The target is Trafficking protein particle complex subunit 2-like protein, from Pancrustacea.

Target sequence: MVVCIAVVGKDNSPQFIWVANPELELQFHYKIHTSLDIIEEKLCNTGSSEVKKLYLGLLHSTEEYKIYGYATNTKIKLIIIVRTSNVALRDSDVHSMFKKLHKSYVDVVSNPFYIPGDPLVSK

Starting nanobody, numbered sequentially along the chain: QVQLQESGGGLVQPGGSLRLSCAASGFTFDNYIMSWVRQAPGEGREWVSRILFQLDLIYYADSVKGRFTIARDNVKNTLYLLMDSLKSDDTAVYYCARSDPYYGGRRSRYYWGQGTQVTVSS

Modelled complex:
């Protein structure tokens, strides 16, 4: 079960955060913050100067959660957090979710009626 | 102008079923977090269900899991809450809400409907 997703801009400002259980939002905001540090470290350590659509895979795993990352050439960072016990959700499923999320982000920011402060909201 | 209009509430016996509707105008559901929230008399709000349609991600509160189902009709731009096996504890005003996600430096905003009363009583 996916419990959190986030889209974070190149300036590390959150553009979109979804937390399945609203009672846990603060807890997941901390997890997003620490995940950004891990993403930055991985991007520095890859040695690649060109990042097209970089699926980073599993960033971190605990007894409760698995945290996955994705970064684009434009330095947009995407984060998906799932329960560790979710054996039905495969790595390829997570990768597909990132592709959908990235496409939704691109569609929103390409809309001529896009308003700053509505990070994945069309019209 | 975002507008949400709930309907379908009423009086029902325990064990009964209802389908609540939320007609939306001024936006499409695809890029938003939609929720059903209820408030019993004299109590605070309880989040019943949330959905992000883009990724088909759905959350149900433990108190309703297995009994309630959230659904949509894209042609009518209408969100539904299908409620089965209703109990007296489900008596509340039910609201449809659109959540704006977290924005850098901005607070989350909610757009609420008027609410529809559900009463479960023998």
């Amino acid at each position: 079960m996916v419990v959190c997703i986030a889209v974070v801009g190149k300036d590390n400002s959150p553009q979109f955060i979804w937390v399945a259980n609203p009672e846990l939002e603060l807890q997941f905001h901390y997890k997003i913050h620490t995940s950004l540090d891990i993403i930055e470290e991985k991007l520095c350590n890859t040695g690649s100067s060109e990042v097209k659509k970089l699926y980073l895979g599993l960033l971190h795993s605990t007894e409760e959660y698995k945290i996955y990352g994705y970064a684009t050439n434009t330095k947009i960072k995407l984060i998906i957090i799932v329960r560790t016990s979710n054996v039905a959700l495969r790595d390829s499923d997570v990768h597909s979710m990132f592709k959908k999320l990235h496409k939704s982000y691109v569609d929103v920011v390409s809309n001529p009626f896009y308003i700053p402060g509505d990070p994945l909201v069309s019209k | 102008q975002v507008q949400l209009q709930e309907s379908g509430g009423g009086l029902v016996q325990p064990g009964g079923s209802l389908r609540l509707s939320c007609a939306a105008s001024g936006f499409t559901f695809d890029n938003y977090i939609m929720s059903w929230v209820r408030q019993a008399p004299g109590e605070g709000r309880e989040w019943v269900s949330r959905i992000l349609f883009q990724l088909d991600l759905i959350y149900y509160a433990d108190s309703v899991k297995g009994r309630f189902t959230i659904a949509r009709d894209n042609v009518k731009n209408t969100l539904y809450l299908l409620m089965d096996s209703l109990k007296s504890d489900d008596t509340a005003v039910y609201y449809c809400a659109r959540s704006d996600p977290y924005y850098g430096g901005r607070r989350s905003r909610y757009y609420w409907g008027q609410g529809t009363q559900v009463t479960v009583s023998s």

All structures and outcomes here are computed predictions, with no affinity measurements behind them.

## Variant 1: Asn31Met

Asn31Met, in the binder's CDR1, leaves predicted affinity about the same. Neither version docks reliably, so there are no contacts to compare, and the starting nanobody remains the working design.

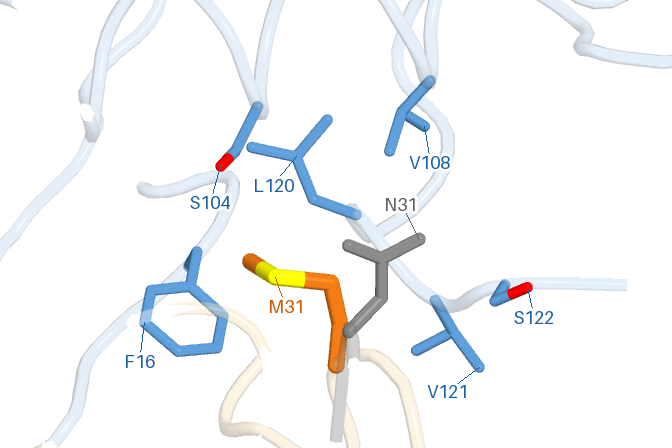
Asn31Met with target Phe16, Val108 and Leu120, showing the old side chain in gray, the new one in orange and target residues in blue. Here and below, any dashes link polar atoms that lie close in one sampled model; only those that persist from model to model count as bonds in the text.

## Variant 2: Tyr59Leu

Tyr59Leu in CDR2 is predicted to impair binding. Losing the aromatic ring may matter, but the docking is too uncertain to show how.

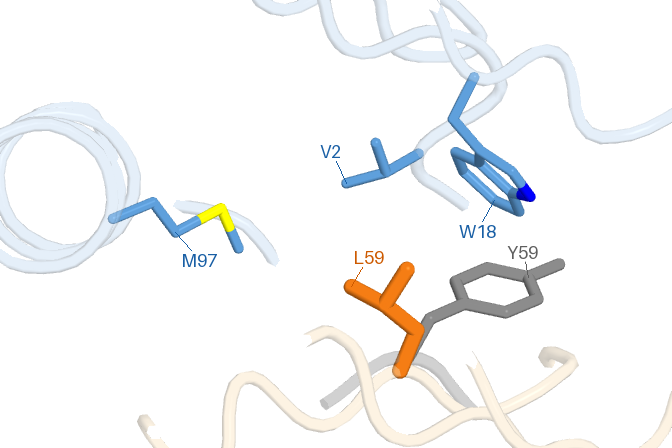
Tyr59Leu with target Val2, Trp18 and Met97, the old binder overlaid on the new pose.

## Variant 3: Leu52Asn and Ser99Glu

Pairing Leu52Asn in CDR2 with Ser99Glu in CDR3 gives a poorer predicted binder. Both swaps add polarity, but their effects cannot be separated, and no dependable pose emerges.

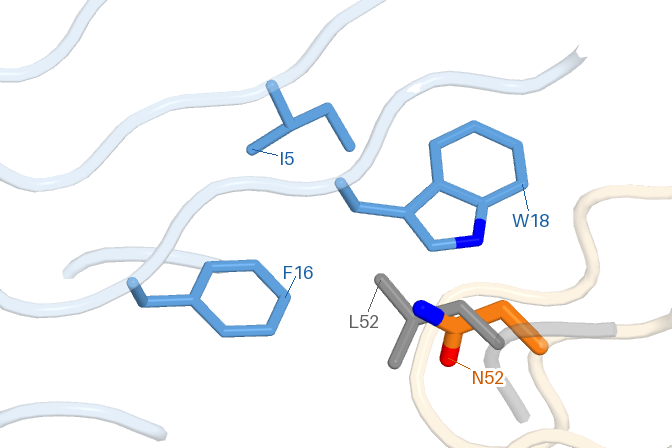
Leu52Asn with target Ile5, Phe16 and Trp18.

## Variant 4: Leu55Ile

With Leu55Ile in CDR2, predicted affinity decreases. The swap only moves a branch nearer the backbone, and the unsettled pose offers no explanation.

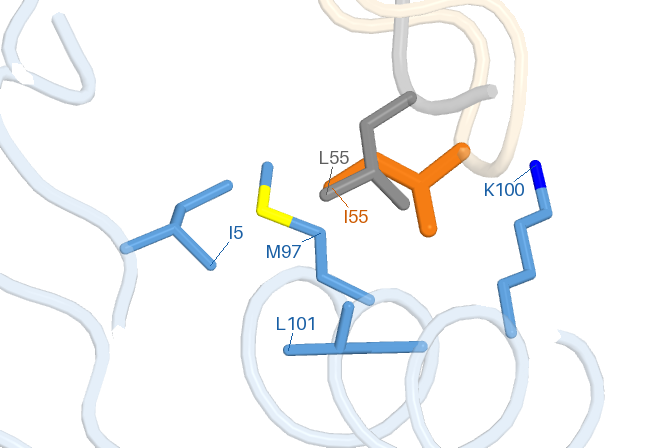
Leu55Ile with target Met97, Lys100 and Leu101.

## Variant 5: Ile33Tyr and Arg50Ser

Ile33Tyr in CDR1 and Arg50Ser in CDR2 together rank about level with the working design. A pose does emerge, with binder Tyr33 against target Phe16 and Trp18, and binder Ser50 grazing target Trp18 and Ala20. Neither swap is kept.

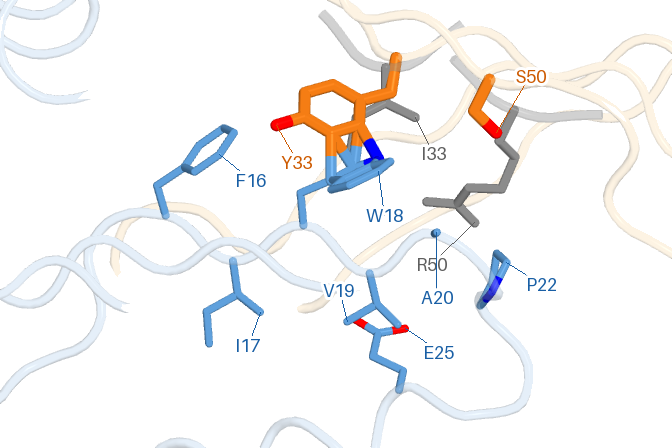
Ile33Tyr and Arg50Ser with target Phe16, Trp18 and Ala20.

## Variant 6: Positions 33, 50, 52 and 55

Ile33Leu in CDR1, with Arg50Ser, Leu52Ile and Leu55Tyr in CDR2, is predicted to destabilize the complex. The binder's placement is uncertain, and no single swap can be blamed.

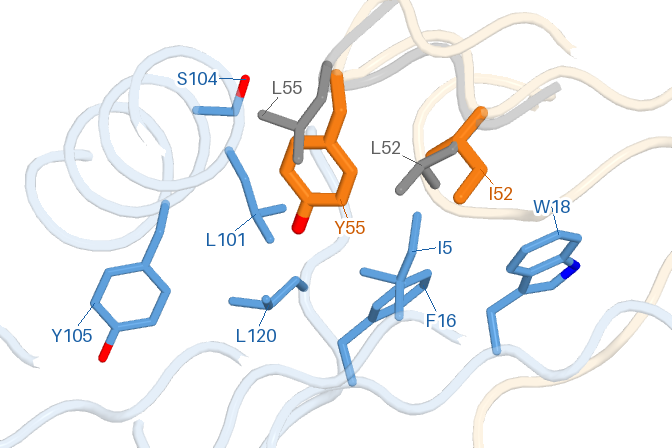
Leu55Tyr and Leu52Ile with target Phe16, Trp18 and Leu101, the old binder overlaid on the new pose.

## Variant 7: Tyr59Arg

Tyr59Arg ranks lower, again without a trustworthy pose. Since both a charged and an aliphatic replacement lose ground, this CDR2 position may prefer a ring.

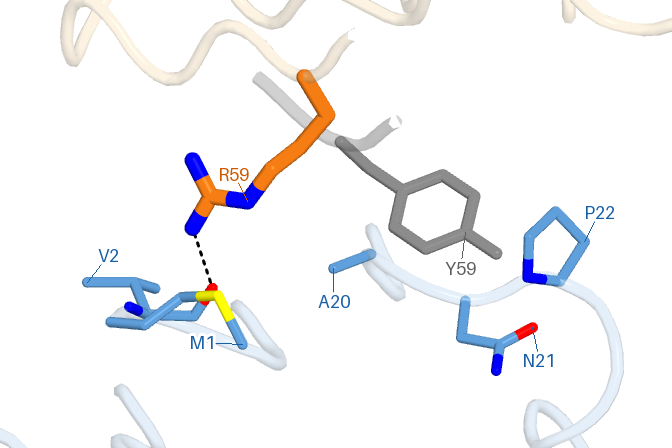
Tyr59Arg with target Ala20, Asn21 and Pro22.

## Variant 8: Ile51Ala

Ile51Ala in CDR2 is predicted to improve binding and enters the working design. The binder now has a defined pose, yet its Ala51 makes no consistent contact with the target. The effect may be indirect, with the smaller side chain changing how the loop sits.

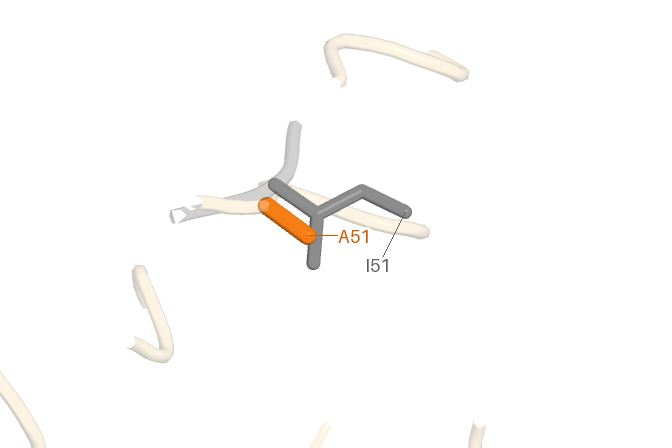
Ile51Ala, with no target residue close enough to draw.

## Variant 9: Tyr59Trp

Adding Tyr59Trp increases predicted affinity, and the swap is kept. The tyrosine rests on target loop residues Ala20 and Asn21, while tryptophan also reaches Pro22. The pose shifts, and binder Asn31 and Gln54 lose target Val121, as binder Tyr32 loses Pro119. A broad aromatic face plausibly suits this loop, which would also fit the leucine and arginine results.

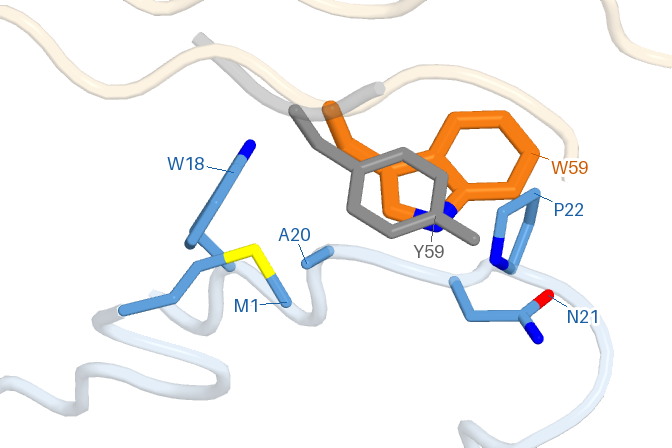
Tyr59Trp with target Ala20, Asn21 and Pro22.

## Variant 10: Leu52Asn

Leu52Asn, this time alone, is predicted to destabilize the complex and is dropped. The leucine lies against target Phe16, whereas with asparagine the binder no longer docks reliably. A small polar amide is probably a poor partner for that hydrophobic ring.

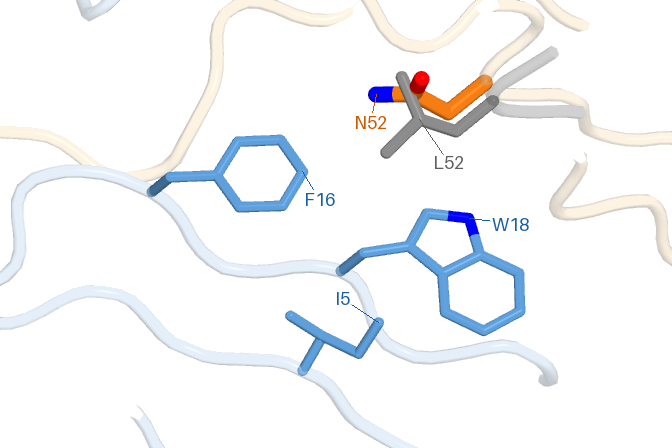
Leu52Asn with target Ile5, Phe16 and Trp18.

## Variant 11: Tyr102Trp and Arg107Leu

Tyr102Trp and Arg107Leu in CDR3 make a better predicted binder, and both carry forward. Binder Tyr102 only brushes target Gln15. In a shifted pose, the tryptophan lies against the target's strand residue Phe16 and helix residues Ser104, Tyr105 and Val108. Binder position 107 has no lasting contact before or after. The larger ring bridging strand and helix is the likelier cause, though it is not tested alone.

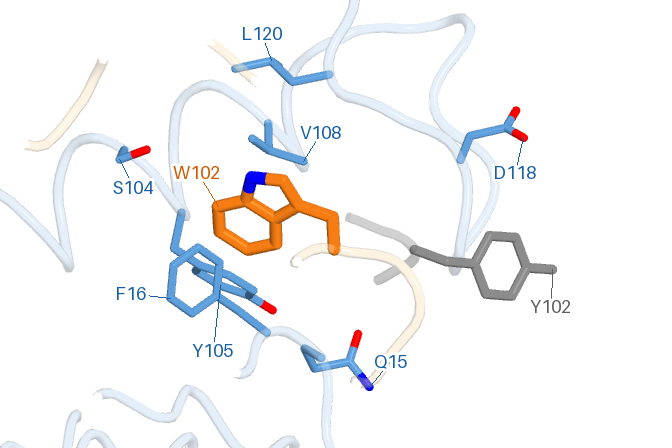
Tyr102Trp with target Phe16, Ser104, Tyr105 and Val108.

## Variant 12: Positions 31, 101, 102 and 107

Asn31Leu in CDR1, with Pro101Gly, Trp102Tyr and Leu107Arg in CDR3, barely changes predicted affinity, so the working design stands. Binder Pro101 rests on target Phe16 and shares a backbone hydrogen bond with Ile17, while glycine only skims both. As the pose shifts, binder residue 102 leaves the helix patch for target Pro14, Ile17 and His29, bonding backbone to backbone with Phe16. Binder residue 107 remains unengaged.

Binder Leu31, unlike the asparagine, covers target Phe16, Ser104 and Leu120. Binder Ile33, Leu52 and Leu55 gain target Phe16, Ile5 and Leu101, respectively. These additions may offset the loss of the tryptophan.

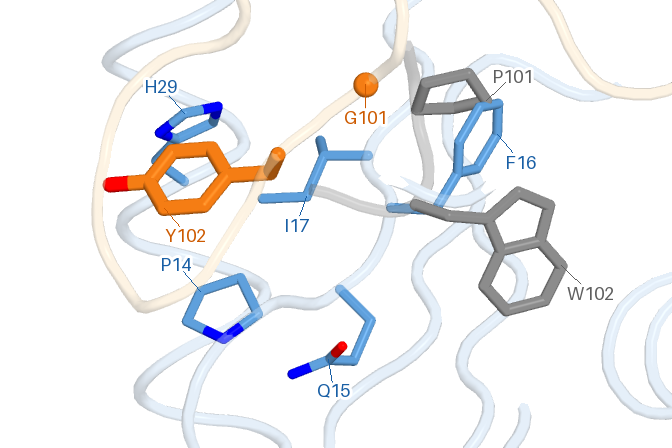
Trp102Tyr and Pro101Gly with target Pro14, Phe16 and Ile17, the old binder overlaid on the new pose.

## Variant 13: Positions 28, 29, 32 and 52

Thr28Asn, Phe29Ile and Tyr32Met in CDR1, plus Leu52Tyr in CDR2, are predicted to stabilize the complex, and all join the working design. Binder Met32 settles onto target Pro119, which the tyrosine only grazes, while binder positions 28 and 29 still make no consistent contact. Binder Tyr52 keeps leucine's partners, target Phe16 and Trp18, and binder Trp102 adds target Gln15. A closer fit at 32 or aromatic pairing at 52 could be responsible, but neither is isolated.

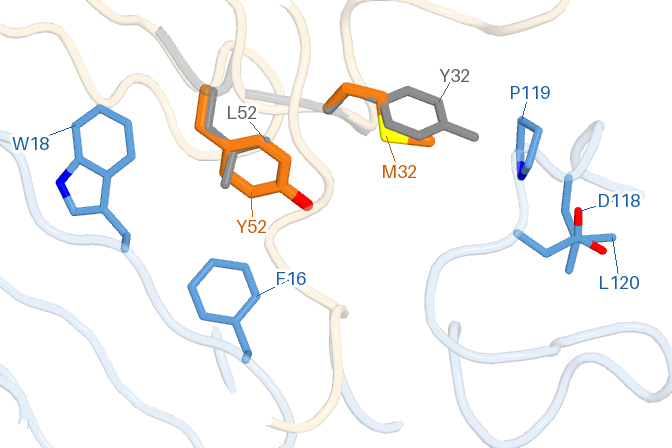
Leu52Tyr and Tyr32Met with target Phe16, Trp18 and Pro119.

## Variant 14: Tyr103Asn and Gly104Tyr

With Tyr103Asn and Gly104Tyr in CDR3, predicted binding is essentially unchanged, and neither is kept. Both original residues touch the target lightly. Binder Asn103 now forms a backbone hydrogen bond with target Gln15, and binder Tyr104 leans on the same residue. Binder Gln54 also gains a hydrogen bond to target Ser104, and binder Leu107 meets target Glu25 and Leu26. The contacts do not explain why these additions bring no benefit.

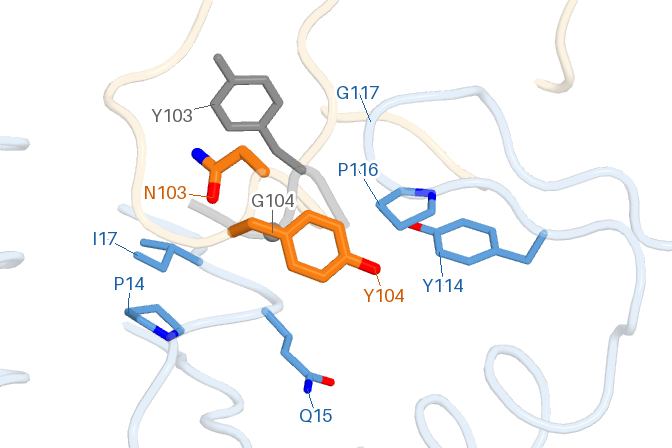
Gly104Tyr and Tyr103Asn with target Pro14, Gln15 and Pro116.

## Variant 15: Positions 31, 55, 100 and 102

Asn31Leu, Leu55Ser, Asp100Gly and Trp102Tyr, spread across all three CDRs, sharply decrease predicted affinity and are discarded. The pose moves, and binder residue 102 keeps target Gln15 but loses Phe16, Ser104, Tyr105, Val108 and Tyr114. Hydrogen bonds from binder Asp100 and Arg50 to the target backbone, at Gly117 and Ala20 respectively, disappear. Binder residue 55 trades packing against target Lys100 for a glancing touch on Ser104, and binder Leu31 only just reaches target Val108. The size of the drop probably reflects several anchors lost with little in return.

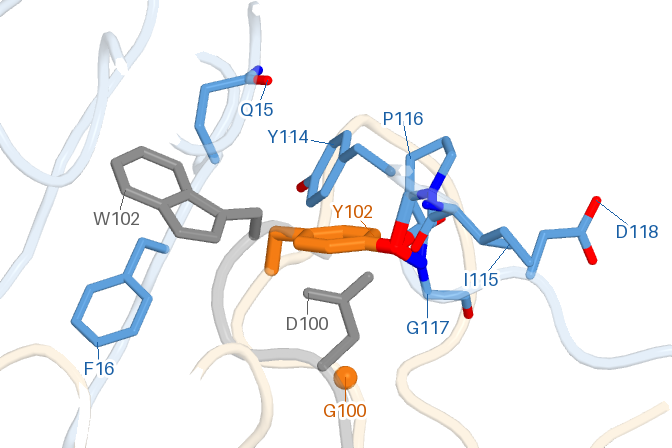
Trp102Tyr and Asp100Gly with target Gln15, Phe16 and Gly117, the old binder overlaid on the new pose.

## Variant 16: Positions 32, 102, 105 and 108

Met32Tyr in CDR1, with Trp102Tyr, Gly105Arg and Ser108Tyr in CDR3, ranks lower and is not adopted. In an altered pose, binder residue 102 lies only against target Pro14 and Gln15. Binder residue 32 loses target Pro119, binder residue 105 its faint touch on Pro14, and binder Arg50 its bond to Ala20.

Where binder Ser108 hydrogen-bonds to target Glu25, tyrosine rests against that residue and bonds to the target's Ile17 backbone. Binder Asn31 also picks up target Val121 and Ser122, but these gains apparently fall short of the losses.

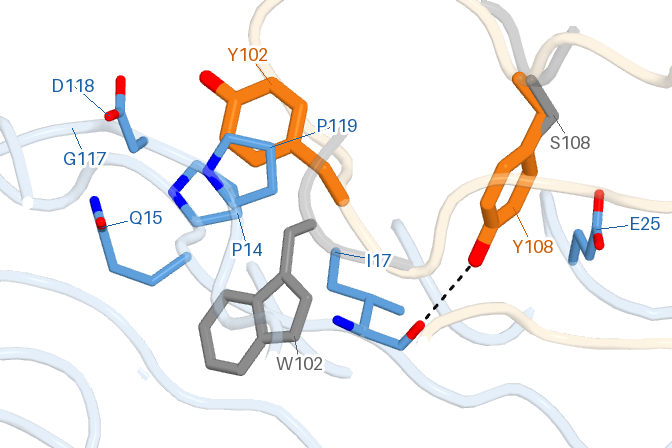
Trp102Tyr and Ser108Tyr with target Gln15, Ile17 and Glu25, the old binder overlaid on the new pose.

## What the predictions favor

Variant 13 is the best overall and ranks far above the start, though its modelled interface is only moderately certain. It carries Thr28Asn, Phe29Ile, Tyr32Met, Ile51Ala, Leu52Tyr, Tyr59Trp, Tyr102Trp and Arg107Leu.

Final sequence: QVQLQESGGGLVQPGGSLRLSCAASGFNIDNMIMSWVRQAPGEGREWVSRAYFQLDLIWYADSVKGRFTIARDNVKNTLYLLMDSLKSDDTAVYYCARSDPWYGGRLSRYYWGQGTQVTVSS

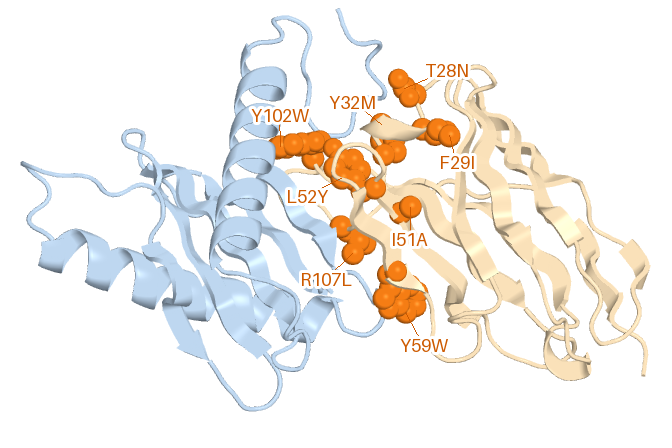
The final complex, with the target pale blue, the binder pale orange and side chains changed from the start as orange spheres.

The predictions favor hydrophobic cover for the target strand bearing Phe16 and Trp18, supplied by binder Ile33, Tyr52, Leu57 and Pro101. They also favor large aromatics at two binder positions: Trp59 on the target's Ala20 to Pro22 loop, and Trp102 between strand and helix. A single swap supports Trp59, whereas the evidence for Trp102 comes from combinations. Alanine is preferred to isoleucine at binder position 51, despite lacking a steady contact.

Around this core, binder Met32 and Leu55 lie against target Pro119 and Lys100, and binder Asp56 forms a salt bridge with that lysine. Binder Arg50 hydrogen-bonds to the target backbone at Val19 and Ala20, binder Asp100 to that of Gly117, and binder Ser108 to target Glu25. None of these polar links is tested alone.

The predictions argue against leucine or arginine at binder position 59, asparagine at 52, isoleucine at 55, and giving up Trp102 without replacing its cover of the target's Phe16 and neighboring helix.